A nanobody against a bacterial carrier domain, one change at a time

The target is a carrier domain-containing protein from Eubacteriales, possibly one domain of a longer chain. Carrier domains hold chemical intermediates on a flexible arm while enzymes work on them.

Target sequence: MEERIKNVILSVNDTIDLDDPDLNIAEDLDSMDIIALIAELEDEFDIEITMEEKNEENFENVDTLAQMIERLA

The binder is a nanobody, a single antibody domain that makes most of its contacts through three loops, CDR1, CDR2 and CDR3.

Starting binder sequence: QVQLVETGGGLVQAGGSLRLSCATSGFTFSLADMGWYRQAPGKERELVASIDRGGRTDYADSVKGRFTISRDNAKNTISLEMNSLKPDDTAVYYCNIVLLLGKPNDNWGQGTQVTVSS

Modelled complex:
């Protein structure tokens, strides 16, 4: 799951350093990248990301994204 | 570049109705969650209605049952039908992209003034 999430993030923005311990996806991506990321995660994992799930905690890093996706799958 | 143009505001009596429209460009509209915000004098801007890419809606308690948000992906527009208007609804209304839990995109239109007289 984690590698699939990383590949989606890089497809949206290939300048993101996924190995940075200070990575914060919600802060590091711009508005258009966040829109694209949500759409591509929904398509990749066949899930519906509700507005309640669209928060800075779930969109912090790859691990928090994975936890969100597992709840919605 | 994101562009947002609000229209349809005006002066209306309490109990009256208005329909706001928002024309958008510069982004893939069909993928975006959209919302209507308002800012009354001396208050912070607040989200009053939102609609996700799938058409699911949410409303602030203060407008629930009176306001209806809708979207037209073919025209890249959203609308806000406002019924049973109250003086407390007086504000400048703005549309915007809704990002994470009500956080708007940084780019704003001019807004449209709604004034509800008692």
């Amino acid at each position: 799951m984690e590698e699939r999430i990383k590949n989606v993030i890089l497809s949206v923005n290939d300048t993101i350093d996924l190995d940075d311990p200070d990575l914060n996806i919600a802060e590091d991506l711009d508005s258009m990248d966040i829109i694209a990321l949500i759409a591509e995660l929904e398509d990749e994992f066949d899930i519906e990301i509700t507005m309640e799930e669209k928060n800075e905690e779930n969109f912090e890093n790859v691990d928090t994204l994975a936890q969100m996706i597992e709840r919605l799958a | 570049q994101v562009q947002l143009v609000e229209t349809g505001g005006g002066l209306v009596q309490a109990g009256g109705s208005l329909r706001l429209s928002c024309a958008t460009s510069g982004f893939t509209f069909s993928l975006a969650d959209m919302g209507w915000y308002r800012q009354a004098p001396g208050k912070e801007r607040e989200l009053v209605a939102s609609i996700d890419r799938g058409g699911r809606t949410d409303y602030a308690d203060s407008v629930k049952g009176r306001f209806t948000i809708s979207r037209d992906n073919a025209k890249n527009t959203i609308s806000l039908e406002m019924n049973s208007l109250k003086p407390d609804d007086t504000a400048v209304y703005y549309c915007n992209i809704v990002l994470l839990l009500g956080k708007p995109n940084d780019n704003w239109g001019q807004g449209t003034q709604v004034t509800v007289s008692s």

Residues are numbered sequentially along each chain, not by an antibody scheme. The structures and the shifts in binding described here all come from computer models; none was observed in an experiment.

In the starting model, CDR3 did much of the work. Binder L100 sat among target A26, I34, K54, N55 and F59, a mostly greasy pocket with a polar rim. Next to it, L101 paired backbone to backbone with K54 and touched N55, while I97 and L99 lay against I35. K103 formed a salt bridge with E56, and N105 hydrogen-bonded to S31. In CDR1, L31 met A39, and D33 touched M51 and formed a salt bridge with K54. In CDR2, S50 and D52 rested on M51, D52 also lay near the like-charged E48, and R53 formed a salt bridge with E42. F27, just outside the loops as drawn in many schemes but counted here with CDR1, touched M32, as did V2 of the framework. This design was the first running best.

Within the binder, the D33E and R53G changes together were predicted to decrease its affinity for the target. D33 had paired with K54 and R53 with E42. Glycine has no side chain to carry a charge, so the loss of the E42 salt bridge may have contributed, but the new model was too uncertain to show what replaced either contact. The running best stayed as it was.

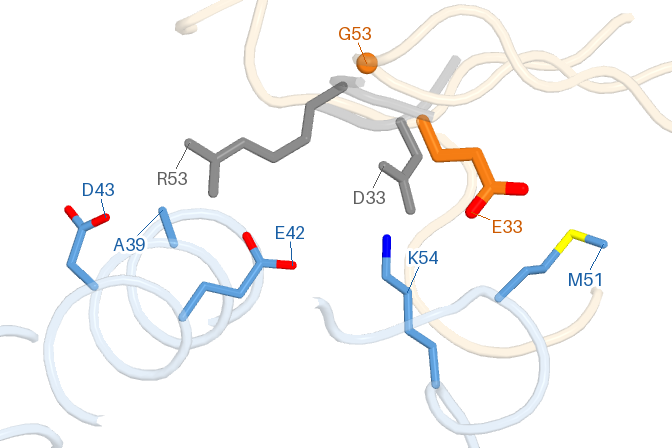
D33E and R53G in close-up, with the old side chains gray, the new ones orange and target residues including E42, M51 and K54 blue. Here and below, any dashes link polar atoms that lie close in one sampled model; the text goes by what most predictions agree on, which may be fewer bonds.

If the binder took on F27L, L31A, L100G and L101F, its engagement with the target would likely be preserved. L27 still touched M32, and A31 still met A39. G100 gave up the pocket, but F101 moved into it, reaching A26, I34, K54, N55, E56 and F59 as the whole pose shifted. One large nonpolar side chain probably stood in for another, even though K103 lost its salt bridge with E56. The four changes were not carried forward.

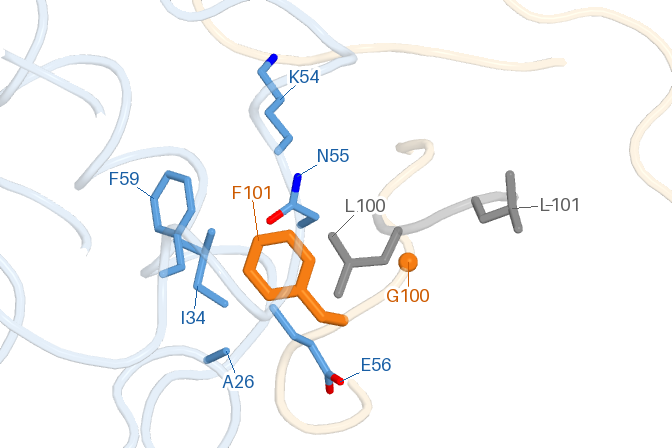
L100G and L101F, with the old binder laid onto the new pose, near target A26, I34, K54, N55, E56 and F59.

It seemed that the variant with D52F and R53D would bind the target less strongly than the running best. D52 had rested on M51, and R53 had held E42 by a salt bridge. An aspartate at 53 would put a negative charge where a positive one had faced an acidic residue, a likely source of repulsion. The model gave no dependable placement for either new side chain, and the running best was kept.

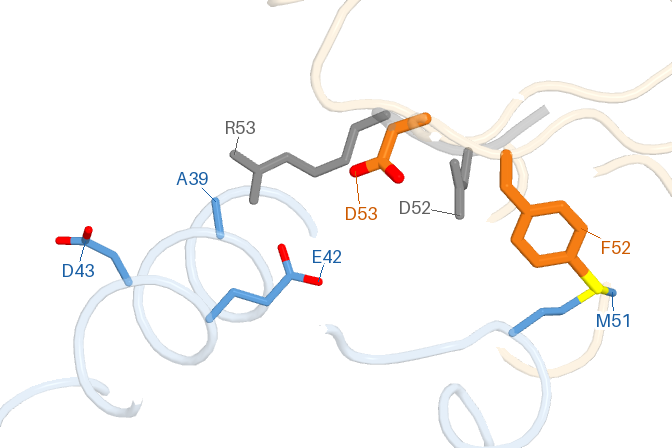
D52F and R53D near target A39, E42, D43 and M51.

Within the binder, the S50P and I97V changes were predicted to leave its affinity for the target about the same. P50 still lay against M51, and V97 against I35. Valine is slightly smaller than isoleucine but just as nonpolar, which fits the retained contact. D33 no longer touched M51, with no visible penalty overall. Neither change was carried forward.

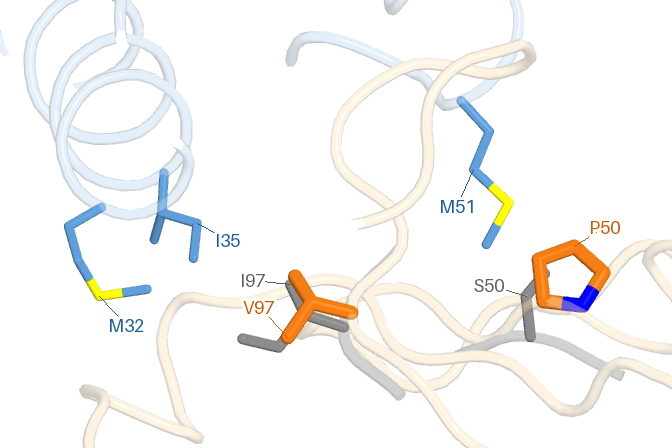
S50P and I97V near target M32, I35 and M51.

If the binder took on L100P and K103D, its engagement with the target would likely be impaired. L100 had filled the pocket around A26, I34 and F59, and K103 had paired with E56. Reversing the charge at 103 would set aspartate against that glutamate, which may explain part of the loss. The new contacts could not be modelled reliably, and the running best remained in place.

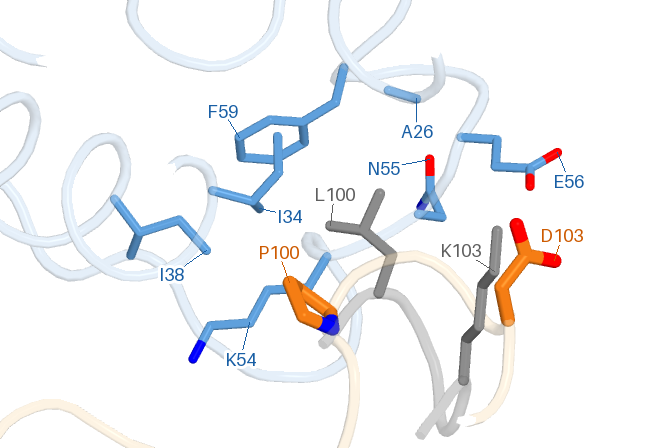
L100P and K103D near target A26, I34, K54, N55, E56 and F59.

It seemed that the variant with R53I and G54R would bind the target more strongly than the running best. I53 made only slight contact with E42, so the old salt bridge from position 53 was gone. R54, where glycine had touched nothing steadily, formed salt bridges with both E42 and E48, and V98 gained contact with M51. A positive charge serving two acidic residues instead of one is a plausible reason. Both changes were carried forward in the new running best.

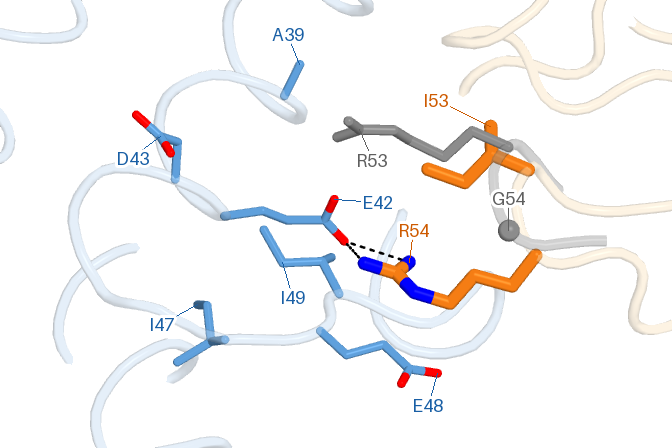
R53I and G54R near target E42, I47, E48 and I49.

Within the binder, the D58N change was predicted not to alter its affinity for the target appreciably. Neither D58 nor N58 made a steady contact, so removing the charge there probably mattered little. D52 and V98 both lost their touch on M51 in this model, yet the prediction hardly moved. The running best kept D58.

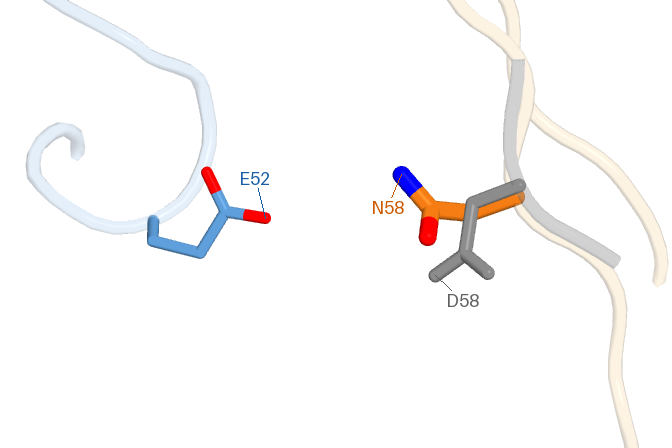
D58N, with target E52 drawn nearby.

If the binder took on L100S, its engagement with the target would likely be severely impaired. This was a single change, so the predicted loss belongs to it alone. L100 had been packed among A26, K54, N55 and F59; serine is small and polar, and probably could not fill that space. No trustworthy pose emerged for S100, and the running best kept its leucine.

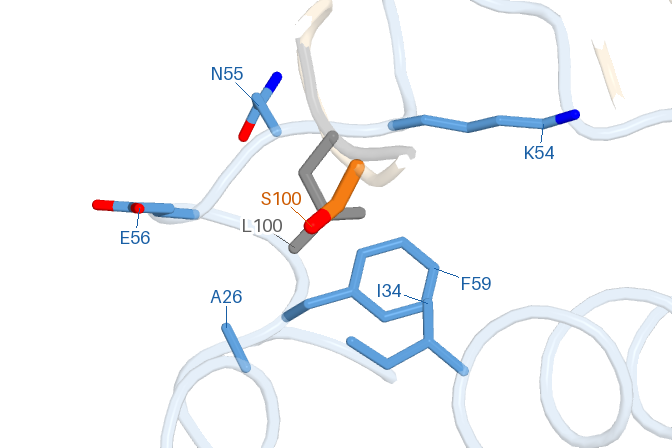
L100S, with the variant laid onto the earlier design's pose, near target A26, I34, K54, N55, E56 and F59.

It seemed that the variant with D33H, L100M, L101Y and K103R would bind the target far less strongly than the running best. D33 had paired with K54, L100 had filled the pocket, L101 had held K54 through its backbone, and K103 had paired with E56. Histidine cannot supply aspartate's negative charge to K54, one possible reason among four changes made together. The new arrangement was unresolved, and none of it was kept.

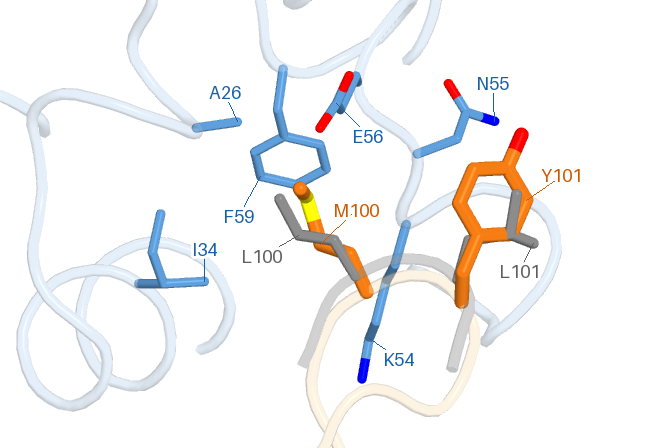
L100M and L101Y near target A26, I34, K54, N55, E56 and F59.

Within the binder, the L100S and L101M changes were predicted to decrease its affinity for the target greatly. S100 again replaced the leucine in the pocket, while M101 replaced the neighbor that touched N55 and paired with K54. Methionine is long and nonpolar enough to fill such a space, but the model gave no reliable sign that it did so here. The running best was unchanged.

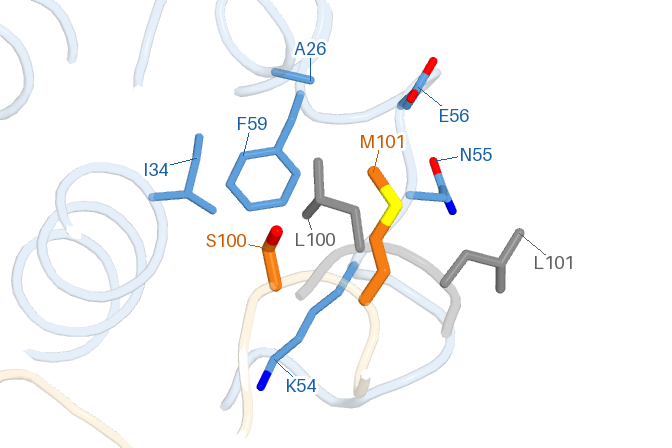
L100S and L101M near target A26, I34, K54, N55, E56 and F59.

If the binder took on L31N and L101M, its engagement with the target would likely be preserved. N31 still met A39, and M101 kept both the backbone pairing with K54 and the contact with N55. With L100 still in place, the pocket probably remained filled. S50 lost its contact with M51, without a noticeable cost. The pair was not carried forward.

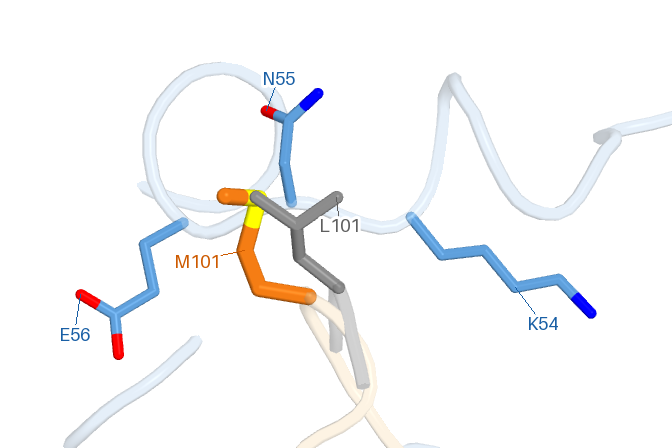
The L101M part of the variant, near target K54, N55 and E56.

It seemed that the variant with F27V, D33N, D52S and N105H would bind the target far less strongly than the running best. F27 had touched M32, D33 had paired with K54, D52 had rested on M51, and N105 had only grazed S31. Asparagine is neutral, so losing the charge pairing with K54 is one possible reason. The model could not place the new side chains with confidence, and the running best stood.

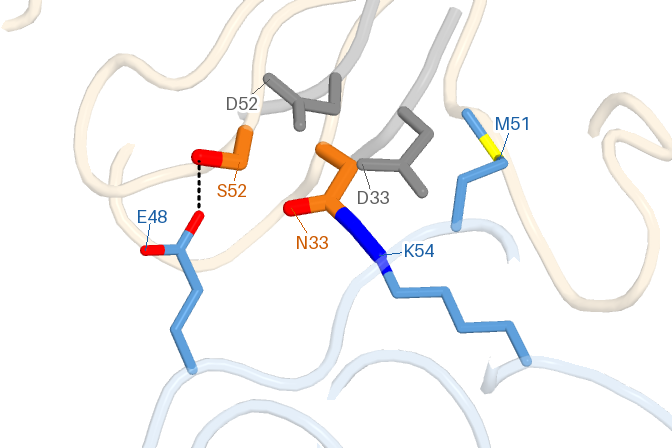
D33N and D52S near target E48, M51 and K54.

Within the binder, the L31N, D52E, L100S and L101M changes together were predicted to increase its affinity for the target greatly. The pose shifted: M101 now filled the pocket formed by A26, I34, K54, N55 and F59, while S100 made only slight contact with K54 and E56. N31 stayed on A39. The binder's new E52 rested on M51, though close to the target's own like-charged E52, and R56 moved its salt bridge from E48 to that target E52. Methionine taking over the leucine's nonpolar role is a likely part of the gain. Yet L100S with L101M had fared badly without L31N and D52E, so the benefit depended on the company, and which partner mattered is unresolved. All four changes were carried forward.

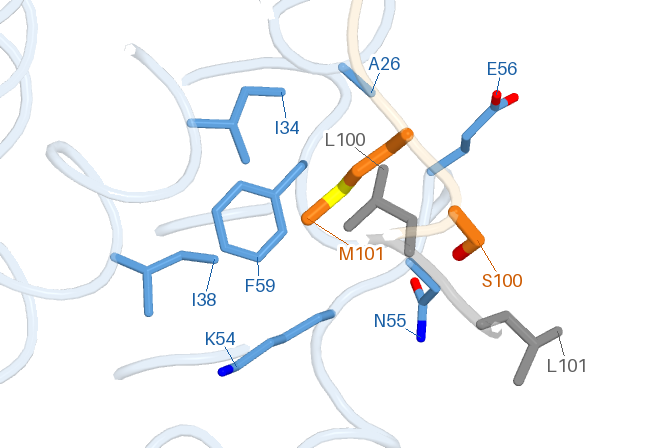
L100S and L101M, with the old binder laid onto the new pose, near target A26, I34, K54, N55, E56 and F59.

If the binder took on N31D and D33W, its engagement with the target would likely be severely impaired. N31 had met A39, and D33 had touched M51 and paired with K54. Tryptophan is bulky and uncharged, so it could not have kept that salt bridge, a possible cause of the loss. The modelled pose was not dependable, and the running best held.

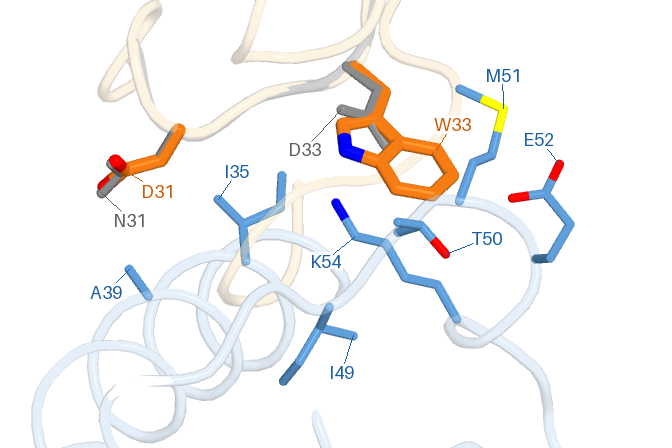
N31D and D33W, with the variant laid onto the earlier design's pose, near target A39, M51, E52 and K54.

It seemed that the variant with S50G, E52D, S100G and G102S would bind the target far less strongly than the running best. D52 still rested on M51, and G100 kept slight contacts near K54. But S102 lost the backbone hydrogen bond that G102 had made with A26, and R56 swapped its salt bridge from target E52 back to E48. The lost hydrogen bond may have contributed, though four changes at once leave the cause open. None was kept.

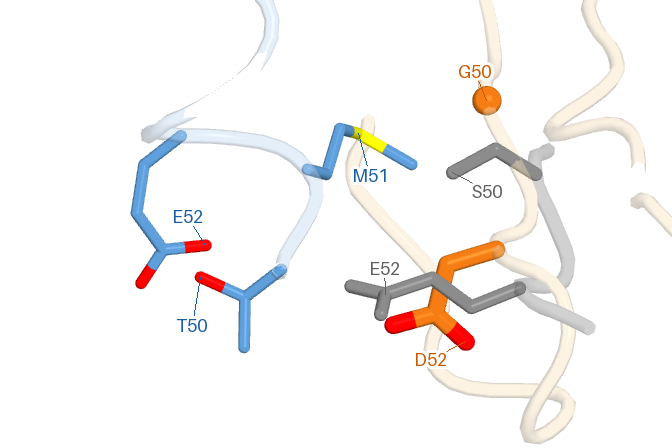
S50G and E52D near target T50, M51 and E52.

Within the binder, the P104T change was predicted to increase its affinity for the target. Neither P104 nor T104 made a steady contact, and K103 even lost its touch on D30. The contacts therefore do not explain the gain. T104 was carried forward.

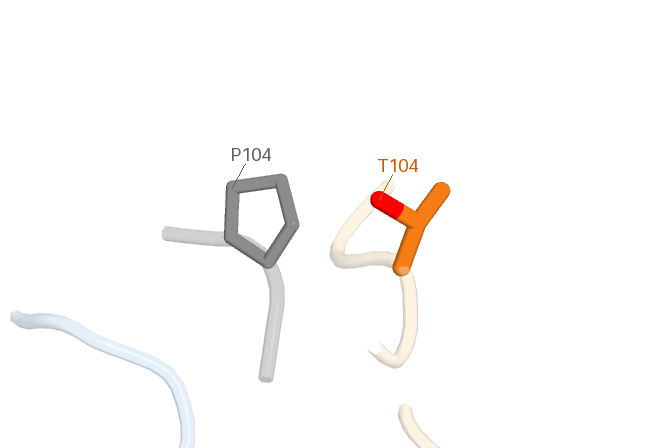
P104T, with the old binder laid onto the new pose and no target residue close enough to be drawn.

If the binder took on I53L, its engagement with the target would likely be severely impaired. I53 had barely met E42, and L53 made similarly slight contact with E42 and K54. The larger differences lay next door: R54 lost its salt bridge with E48, and the binder's E52, though its side chain gained a hydrogen bond to the backbone of M51, came close to the like-charged E48. Less favorable charge pairing is a reasonable inference. The running best kept I53.

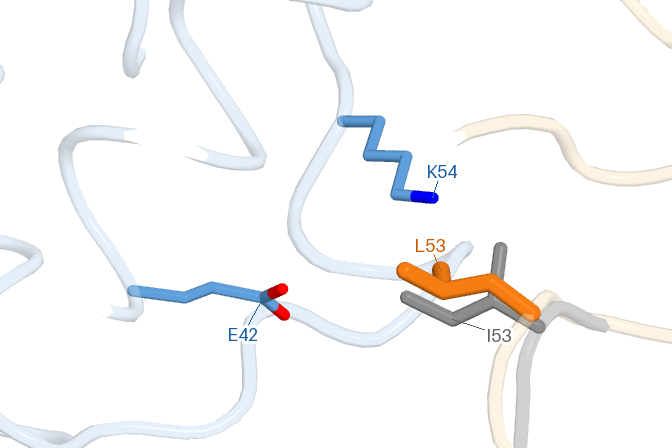
I53L near target E42 and K54.

The overall best was therefore the design carrying L31N, D52E, R53I, G54R, L100S, L101M and P104T, predicted to bind far more strongly than the starting design.

Final binder sequence: QVQLVETGGGLVQAGGSLRLSCATSGFTFSNADMGWYRQAPGKERELVASIEIRGRTDYADSVKGRFTISRDNAKNTISLEMNSLKPDDTAVYYCNIVLSMGKTNDNWGQGTQVTVSS

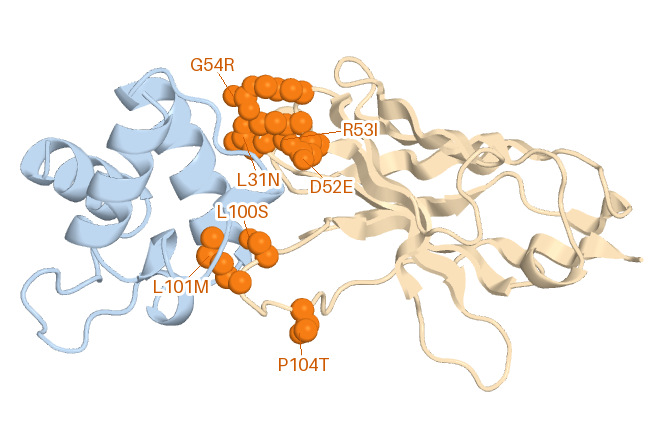
The whole final complex, with the target pale blue, the binder pale orange and the side chains that differ from the start shown as orange spheres.

What does this target want from a binder? The predictions favor a nonpolar side chain in the pocket formed by A26, I34, K54, N55 and F59. L100 filled it at first and M101 in the final design, while F101 could also reach it. Serine at 100 was costly alone, and also with M101 until L31N and D52E joined them, so moving the anchor appears to depend on its surroundings.

The target's acidic residues favor positive charge opposite them. In the final model, R54 paired with E42 and E48, and R56 with the target's E52. K103 instead made side-chain hydrogen bonds to the backbone of A26 and L29. Acidic replacements at 53 and 103 fell in weaker variants, though never alone, so they are best treated with caution.

Near K54, the predictions favor keeping D33: every variant that replaced it did worse, but always with other changes. Position 53 favored isoleucine over leucine in a direct comparison, despite its slight contact. Position 31 accepted alanine or asparagine beside A39 in some combinations. Glutamate at 52 belonged to the best design, but its own share is unknown. T104 helped for reasons the contacts do not show, a reminder that a residue can matter in these predictions without touching the target.